# Redesigning a minibinder for ribosomal protein bS6

The target was small ribosomal subunit protein bS6 from the Microgenomates group.

Target sequence: MRDYELTLVISPDLGSEETKTLLTKIKKIVEEPKGKVTKTNEWGRKDLAYPIAKKQVGYFVLLEINLPEDQPKEIERKLKLEEGILRFLLVKAEKPASAKVKANKGGENVSQVFK

Starting binder sequence: NSLRDRYTATARRLPDGRVEIELRDPNGRVLARLILRPDGSASVRFSGDRSPDAFIALFEAVMAYRQ

All structures and changes in binding described here were predicted by computer, and none was checked by experiment.

## Trial 1: P52->D

The starting design served as the first template. Its helix residue P52, which rested against the target's W43, was changed to aspartate. The variant was predicted to bind worse and was dropped.

D52 kept touching the tryptophan and added a hydrogen bond to it, while the binder's L3 lost contact with the target's F114. The new bond may not have repaid the cost of putting a charge against an aromatic surface that suited proline's nonpolar ring.

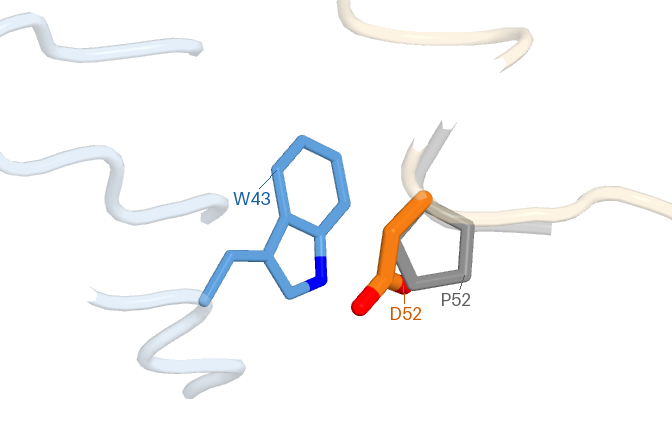
P52->D beside the target's W43, with the old side chain in gray, the new one in orange and target residues in blue. In every panel, a dashed line is a polar contact in that particular model; the text counts only contacts that most of the models share.

## Trial 2: S43->A and Y65->K

The binder's S43, on its fourth strand, lay against the target's K92 and E94, and Y65, in the helix, touched the target's V113. With alanine and lysine in their places, predicted binding was far worse, so the template stayed.

The complex could no longer be modelled reliably. Losing the serine hydroxyl or trading an aromatic ring for a charge could each have hurt, but their effects could not be separated.

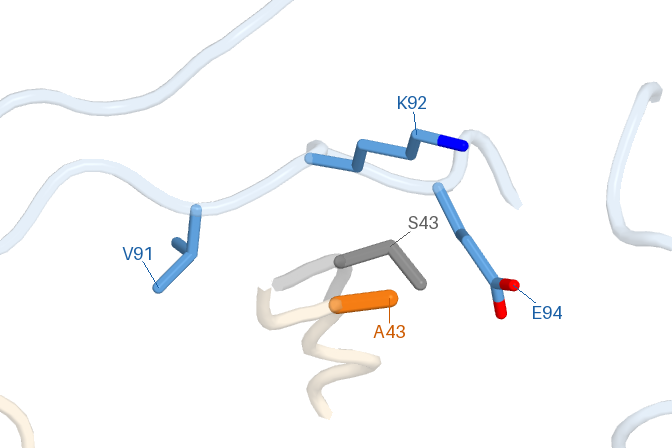
S43->A with the target's V91, K92 and E94.

## Trial 3: A61->S

A61, in the binder's helix, only grazed the target's V113 and F114. The serine version was predicted to bind worse and was not kept.

S61 grazed the same residues, so the contacts offered no explanation. Serine is less favorable in a helix than alanine and a poorer match for hydrophobic neighbors, and either could have mattered.

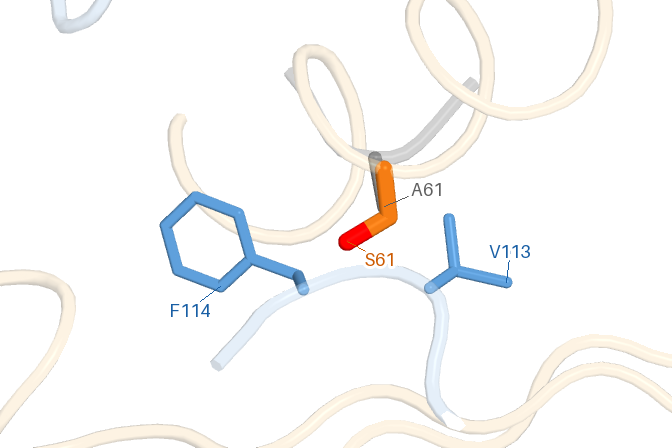
A61->S near the target's V113 and F114.

## Trial 4: L3->E and R45->V

The binder's loop residue L3 touched the target's F114. R45, on the fourth strand, lay against the target's E94 and P96 and formed a salt bridge with E94. Changing them to glutamate and valine gave a design predicted to bind better, and it became the template.

E3 made no lasting contact, and V45 kept both neighbors without the salt bridge. The target's F114 now met the binder's A61 and no longer touched its R4. Glutamate may have suited an exposed loop, and valine favors strands, but neither could be credited alone.

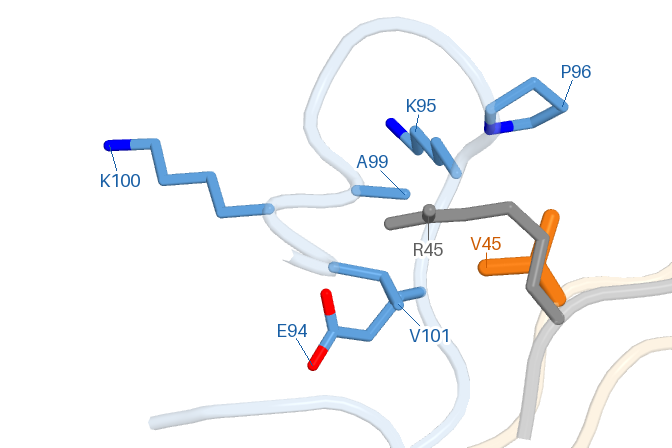
R45->V with the target's E94, K95, P96 and nearby residues.

## Trial 5: T10->I

On the binder's first strand, T10 brushed the target's S111 and Q112. Isoleucine left predicted binding about the same, and threonine was retained.

I10 also brushed the target's V113, as the binder's T8 came into contact with that residue. Both threonine and isoleucine suit strands, and this side chain probably touched too little of the target for the difference to count.

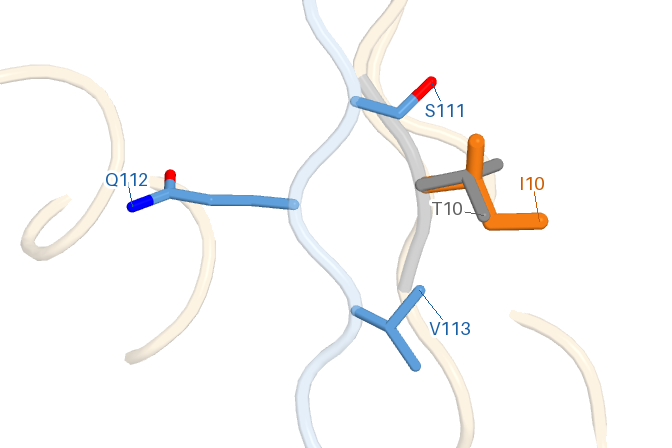
T10->I alongside the target's S111, Q112 and V113.

## Trial 6: R4->K, A11->I and V45->Y

In the template, R4 hydrogen-bonded to the backbone of the target's D47, A11 paired backbone to backbone with the target's V110, and V45 touched the target's E94 and P96. The triple substitution was predicted to bind worse and was set aside.

K4 lost its hold on the target. I11 kept its pairing and added side-chain contact, while Y45 shifted toward the target's K95, P96 and A99. Losing arginine's hydrogen bond was one plausible cost, although either bulkier residue could have contributed.

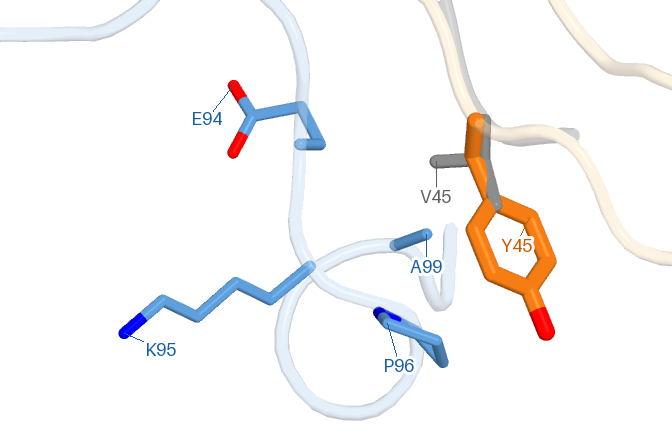
V45->Y with the target's E94, K95, P96 and A99.

## Trial 7: A9->K, R12->V and V44->F

These substitutions all fell on binder strands. A9 touched the target's F114 and paired with its backbone, and R12 skimmed the target's N104 and E108 to V110. V44 sat against the target's V91 and made backbone hydrogen bonds with K92 and E94. The variant was predicted to bind far worse and was discarded.

No dependable binding arrangement emerged. Larger side chains at positions 9 and 44 may have crowded the places where the two backbones met, though no single cause was established.

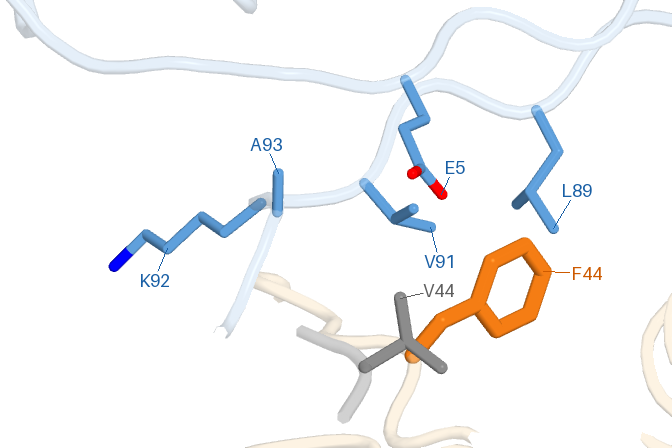
V44->F among the target's E5, L89, V91, K92 and A93.

## Trial 8: R66->L

R66, near the end of the binder's helix, made only glancing contact with the target's L89. With leucine there, the design was predicted to bind better and took over as the template.

L66 had no consistent contact with the target, so the contacts did not account for the gain. Removing a positive charge may have helped against a lysine-rich target, or leucine may have steadied the binder itself.

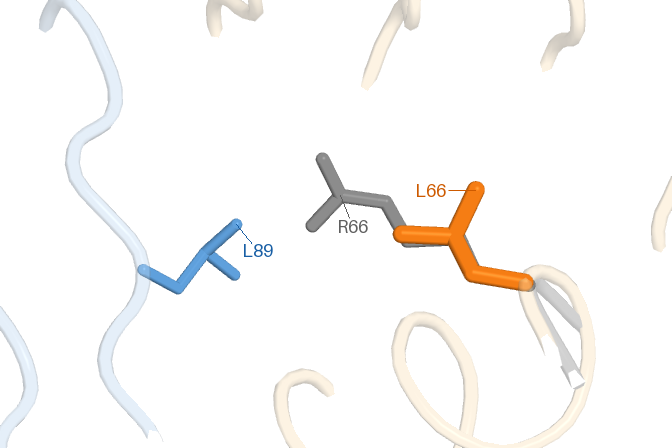
R66->L near the target's L89.

## Trial 9: F55->H

The binder's helix residue F55 lay against the target's E5, W43 and L62. Histidine was predicted to improve binding and was carried forward.

H55 stayed against the tryptophan, gave up the leucine contact and formed a hydrogen bond with the target's E5. Elsewhere, the binder's P15 touched the target's G106. Phenylalanine had offered the glutamate no polar partner, so a side chain able to both cover W43 and bond to E5 probably fitted this mixed surface better.

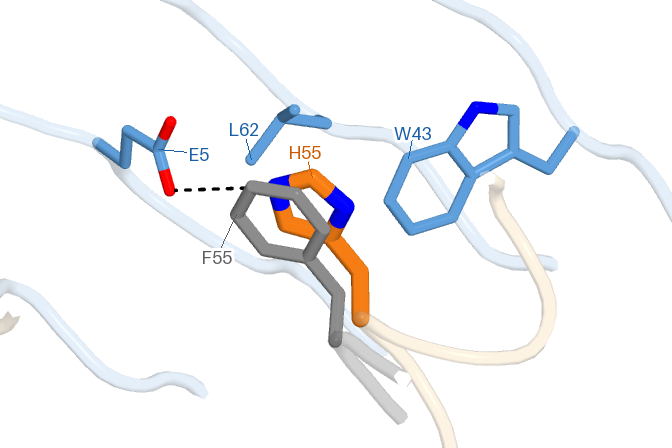
F55->H with the target's E5, W43 and L62.

## Trial 10: E22->R and V45->R

E22, on the binder's second strand, had no regular target partner, while V45 touched the target's E94 and P96. Making both arginine produced no appreciable change in predicted binding, and the template stood.

R22 found no partner either. R45 added contact with the target's K95 but did not recover its original salt bridge. Either both substitutions mattered little or their effects cancelled.

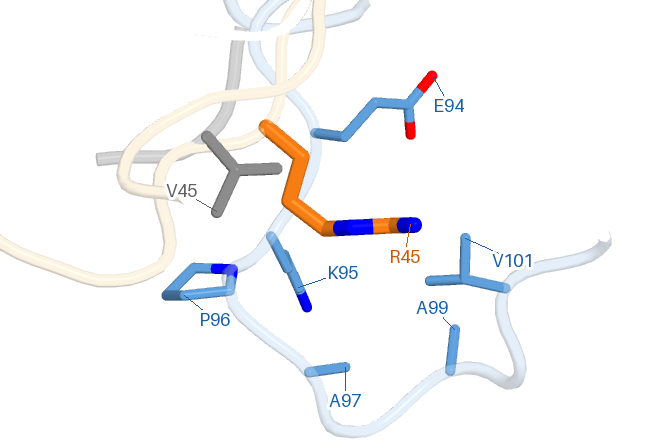
V45->R beside the target's E94, K95, P96 and A97.

## Trial 11: S2->P, V45->R and H55->R

The binder's loop residue S2 stood clear of the target, and V45 still touched the target's E94 and P96. H55 lay against the target's W43 and hydrogen-bonded to its E5. This combination was predicted to bind better, and all three substitutions entered the template.

R55 formed a salt bridge with the target's E5 and touched both W43 and L62. R45 stretched along the target from E94 to A97, hydrogen-bonding to the backbone of K95, while P2 remained free. Arginine's long stem and charged tip looked well matched to the surroundings of position 55, but its share of the gain was not isolated.

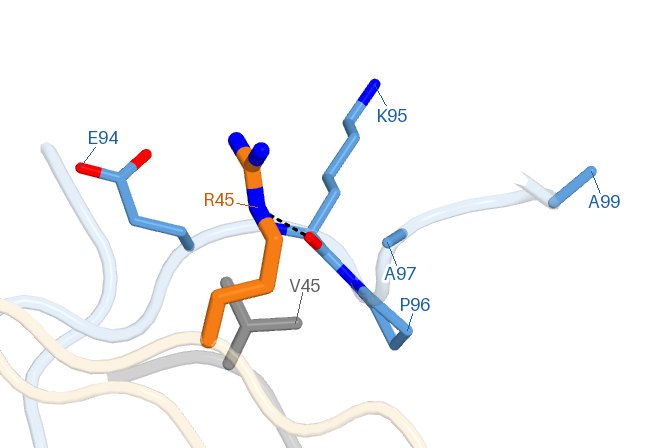
V45->R along the target's E94 to A97, with A99.

## Trial 12: A11->L and A64->L

The binder's A11 paired with the backbone of the target's S111 and Q112, and A64, in the helix, touched the target's Y50 and F114. The double leucine variant was predicted to bind about as well as the template and was not adopted.

L11 kept only the Q112 pairing. L64 retained both aromatic neighbors and gained a backbone hydrogen bond to the target's Y50, while the binder's Y65 lost the target's Q112. Gains and losses may have balanced.

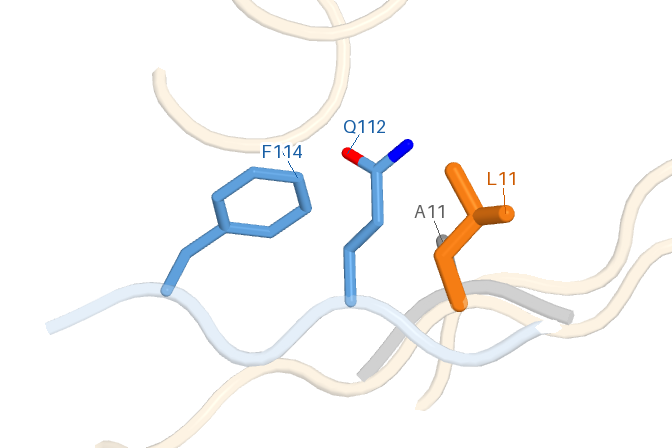
A11->L with the target's Q112 and F114.

## Trial 13: Y65->W

The binder's Y65 now rested against the target's Q112 and F114. Predicted binding hardly moved with tryptophan, so tyrosine stayed.

W65 kept the Q112 contact and exchanged F114 for the target's V110. Either aromatic ring seemed able to cover part of this stretch, with no benefit from the extra size.

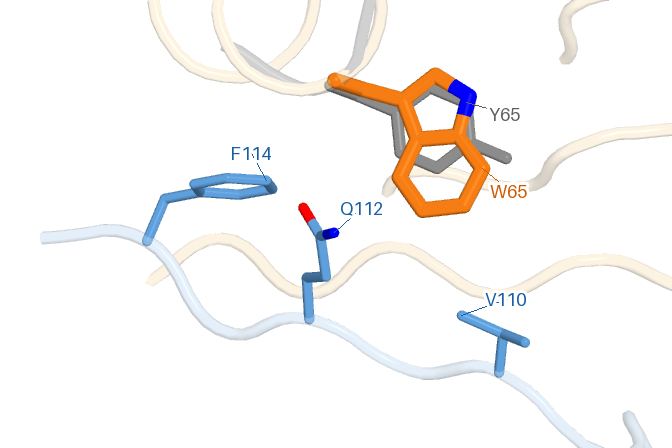
Y65->W with the target's V110, Q112 and F114.

## Trial 14: V44->Y

The binder's V44 sat against the target's V91, with its backbone bonded to K92 and E94. Tyrosine was predicted to bind far worse and was rejected.

Y44 kept the pairing, touched more of the target and hydrogen-bonded to its E5. However, the binder's E20, V30 and R45 lost contacts with the target's N104, V101 and E94, respectively. The ring probably strained the surrounding fit, which would also agree with the result for the phenylalanine variant in trial 7.

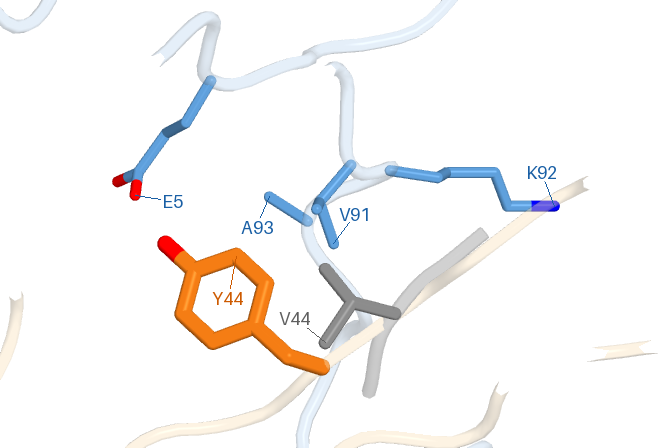
V44->Y among the target's E5, V91, K92 and A93.

## Trial 15: E3->F, G40->A and S43->D

The binder's E3 and G40 were in faint contact with the target's K46 and K73, respectively, and S43 lay against the target's K92 and E94. Together, the substitutions made predicted binding far worse, and none was kept.

F3 only brushed the target's F114, and A40 made no sustained contact. D43 formed a salt bridge with the target's K92 but sat close to the like-charged E94. The binder's A9 and A11 lost backbone bonds to the target's F114 and Q112, with A9 pairing to V113 instead, and the binder's R4 let go of D47. Repulsion and disturbed pairing were both possible causes.

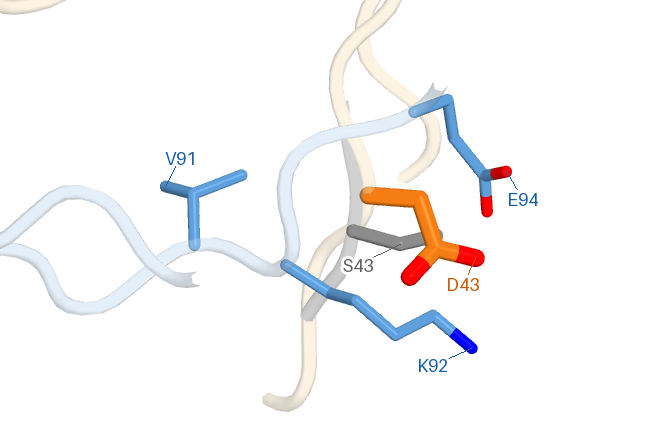
S43->D with the target's V91, K92 and E94.

## Trial 16: G40->Q

G40, at the start of the binder's fourth strand, just reached the target's K73. Glutamine was predicted to bind much the same, and glycine remained.

Q40 touched the lysine just as lightly. The position evidently had room for a side chain, which made G40->A a less likely explanation for trial 15.

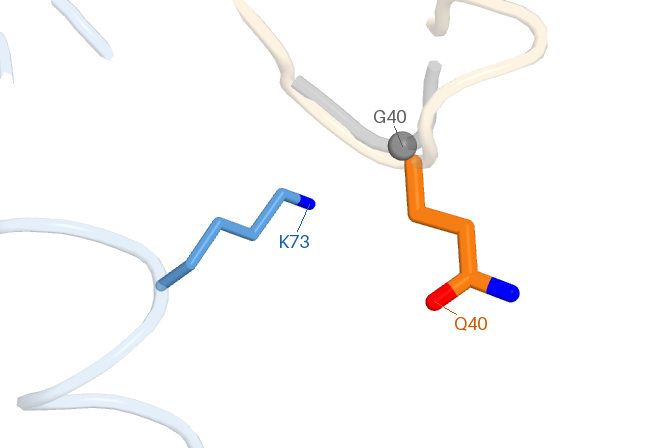
G40->Q near the target's K73.

## Trial 17: Y7->E, A9->Q and A64->H

The binder's loop residue Y7 grazed the target's K115, A9 touched and paired with the target's F114, and A64 contacted the target's Y50 and F114. The resulting design was predicted to bind far worse, leaving the template in place.

Its position on the target could not be determined with confidence. All three substitutions put polar or charged groups near the target's C-terminal end and may have disrupted the packing around F114. As in trial 7, a longer residue at position 9 was suspect but was not tested alone.

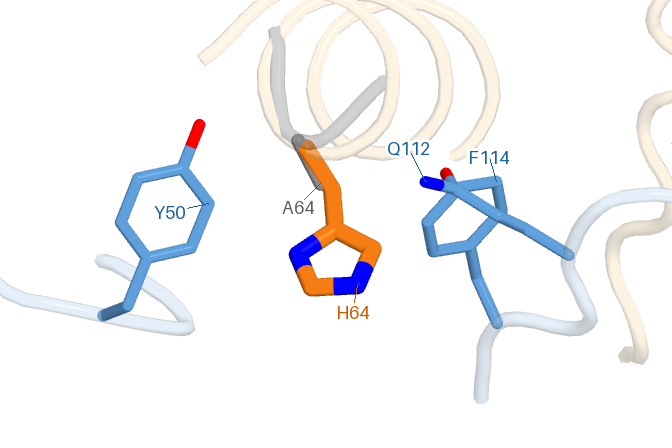
A64->H laid onto the template's pose, with the target's Y50, Q112 and F114.

## Trial 18: E20->Q and V62->Y

E20, on the binder's second strand, hydrogen-bonded to the target's N104, and the helix residue V62 touched the target's L89. The pair of substitutions was predicted to bind worse and was not carried forward.

Q20 lost the hydrogen bond. Y62 still touched L89, but the binder's M63 no longer did, and its E60 and Y65 lost the target's A49 and Q112. Tyrosine may have nudged the helix out of place, though the lost bond at position 20 could also have mattered.

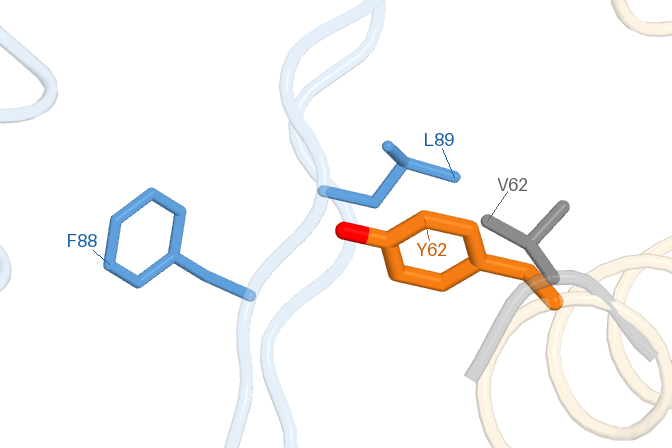
V62->Y beside the target's F88 and L89.

## The final design

The best design came from trial 11 and was predicted to bind far better than the starting one, with a confidently modelled interface. It carried S2->P, L3->E, F55->R and R66->L, while position 45 had returned to arginine.

Final binder sequence: NPERDRYTATARRLPDGRVEIELRDPNGRVLARLILRPDGSASVRFSGDRSPDARIALFEAVMAYLQ

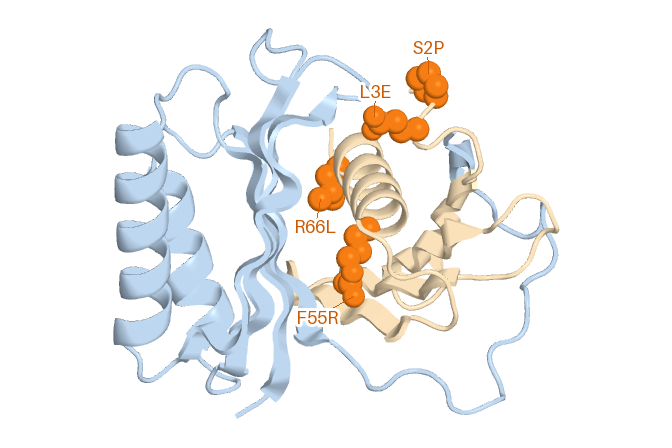
The final complex, with the target in pale blue, the binder in pale orange and side chains that differ from the start as orange spheres.

## What the predictions favor against bS6

The predictions favored a binder that paired backbones with the target in two places: binder residues 42 to 44 with the target's K92 and E94, and binder A9 and A11 with the target's S111 to F114. Compact side chains suited these strands. Valine was clearly preferred to tyrosine at 44, and alanine at 9 and serine at 43 were the safest choices, although their replacements were tested only in combinations. Position 45 accommodated valine or arginine.

The helix carried the main hydrophobic contact. Binder P52 and I56 met the target's W43, F59 covered a patch including the target's V9, F60 and F88, and V62 and M63 met the target's L89. Position 55 favored a side chain that could lie against the target's W43 while bonding to E5, as histidine and arginine did. Around the target's Y50, Q112 and F114, the models supported alanine at binder position 61, alanine or leucine at 64, and an aromatic ring at 65. At 66, they preferred leucine to arginine.

The predictions argued against aspartate at 52, serine at 61 and aromatic bulk at 44. More tentatively, they discouraged an acid at 43, a large ring at 62, and giving up the hydrogen bonds of binder R4 and E20. A new hydrogen bond did not guarantee better predicted binding, and it appeared to help only where the side chain also fitted its surroundings.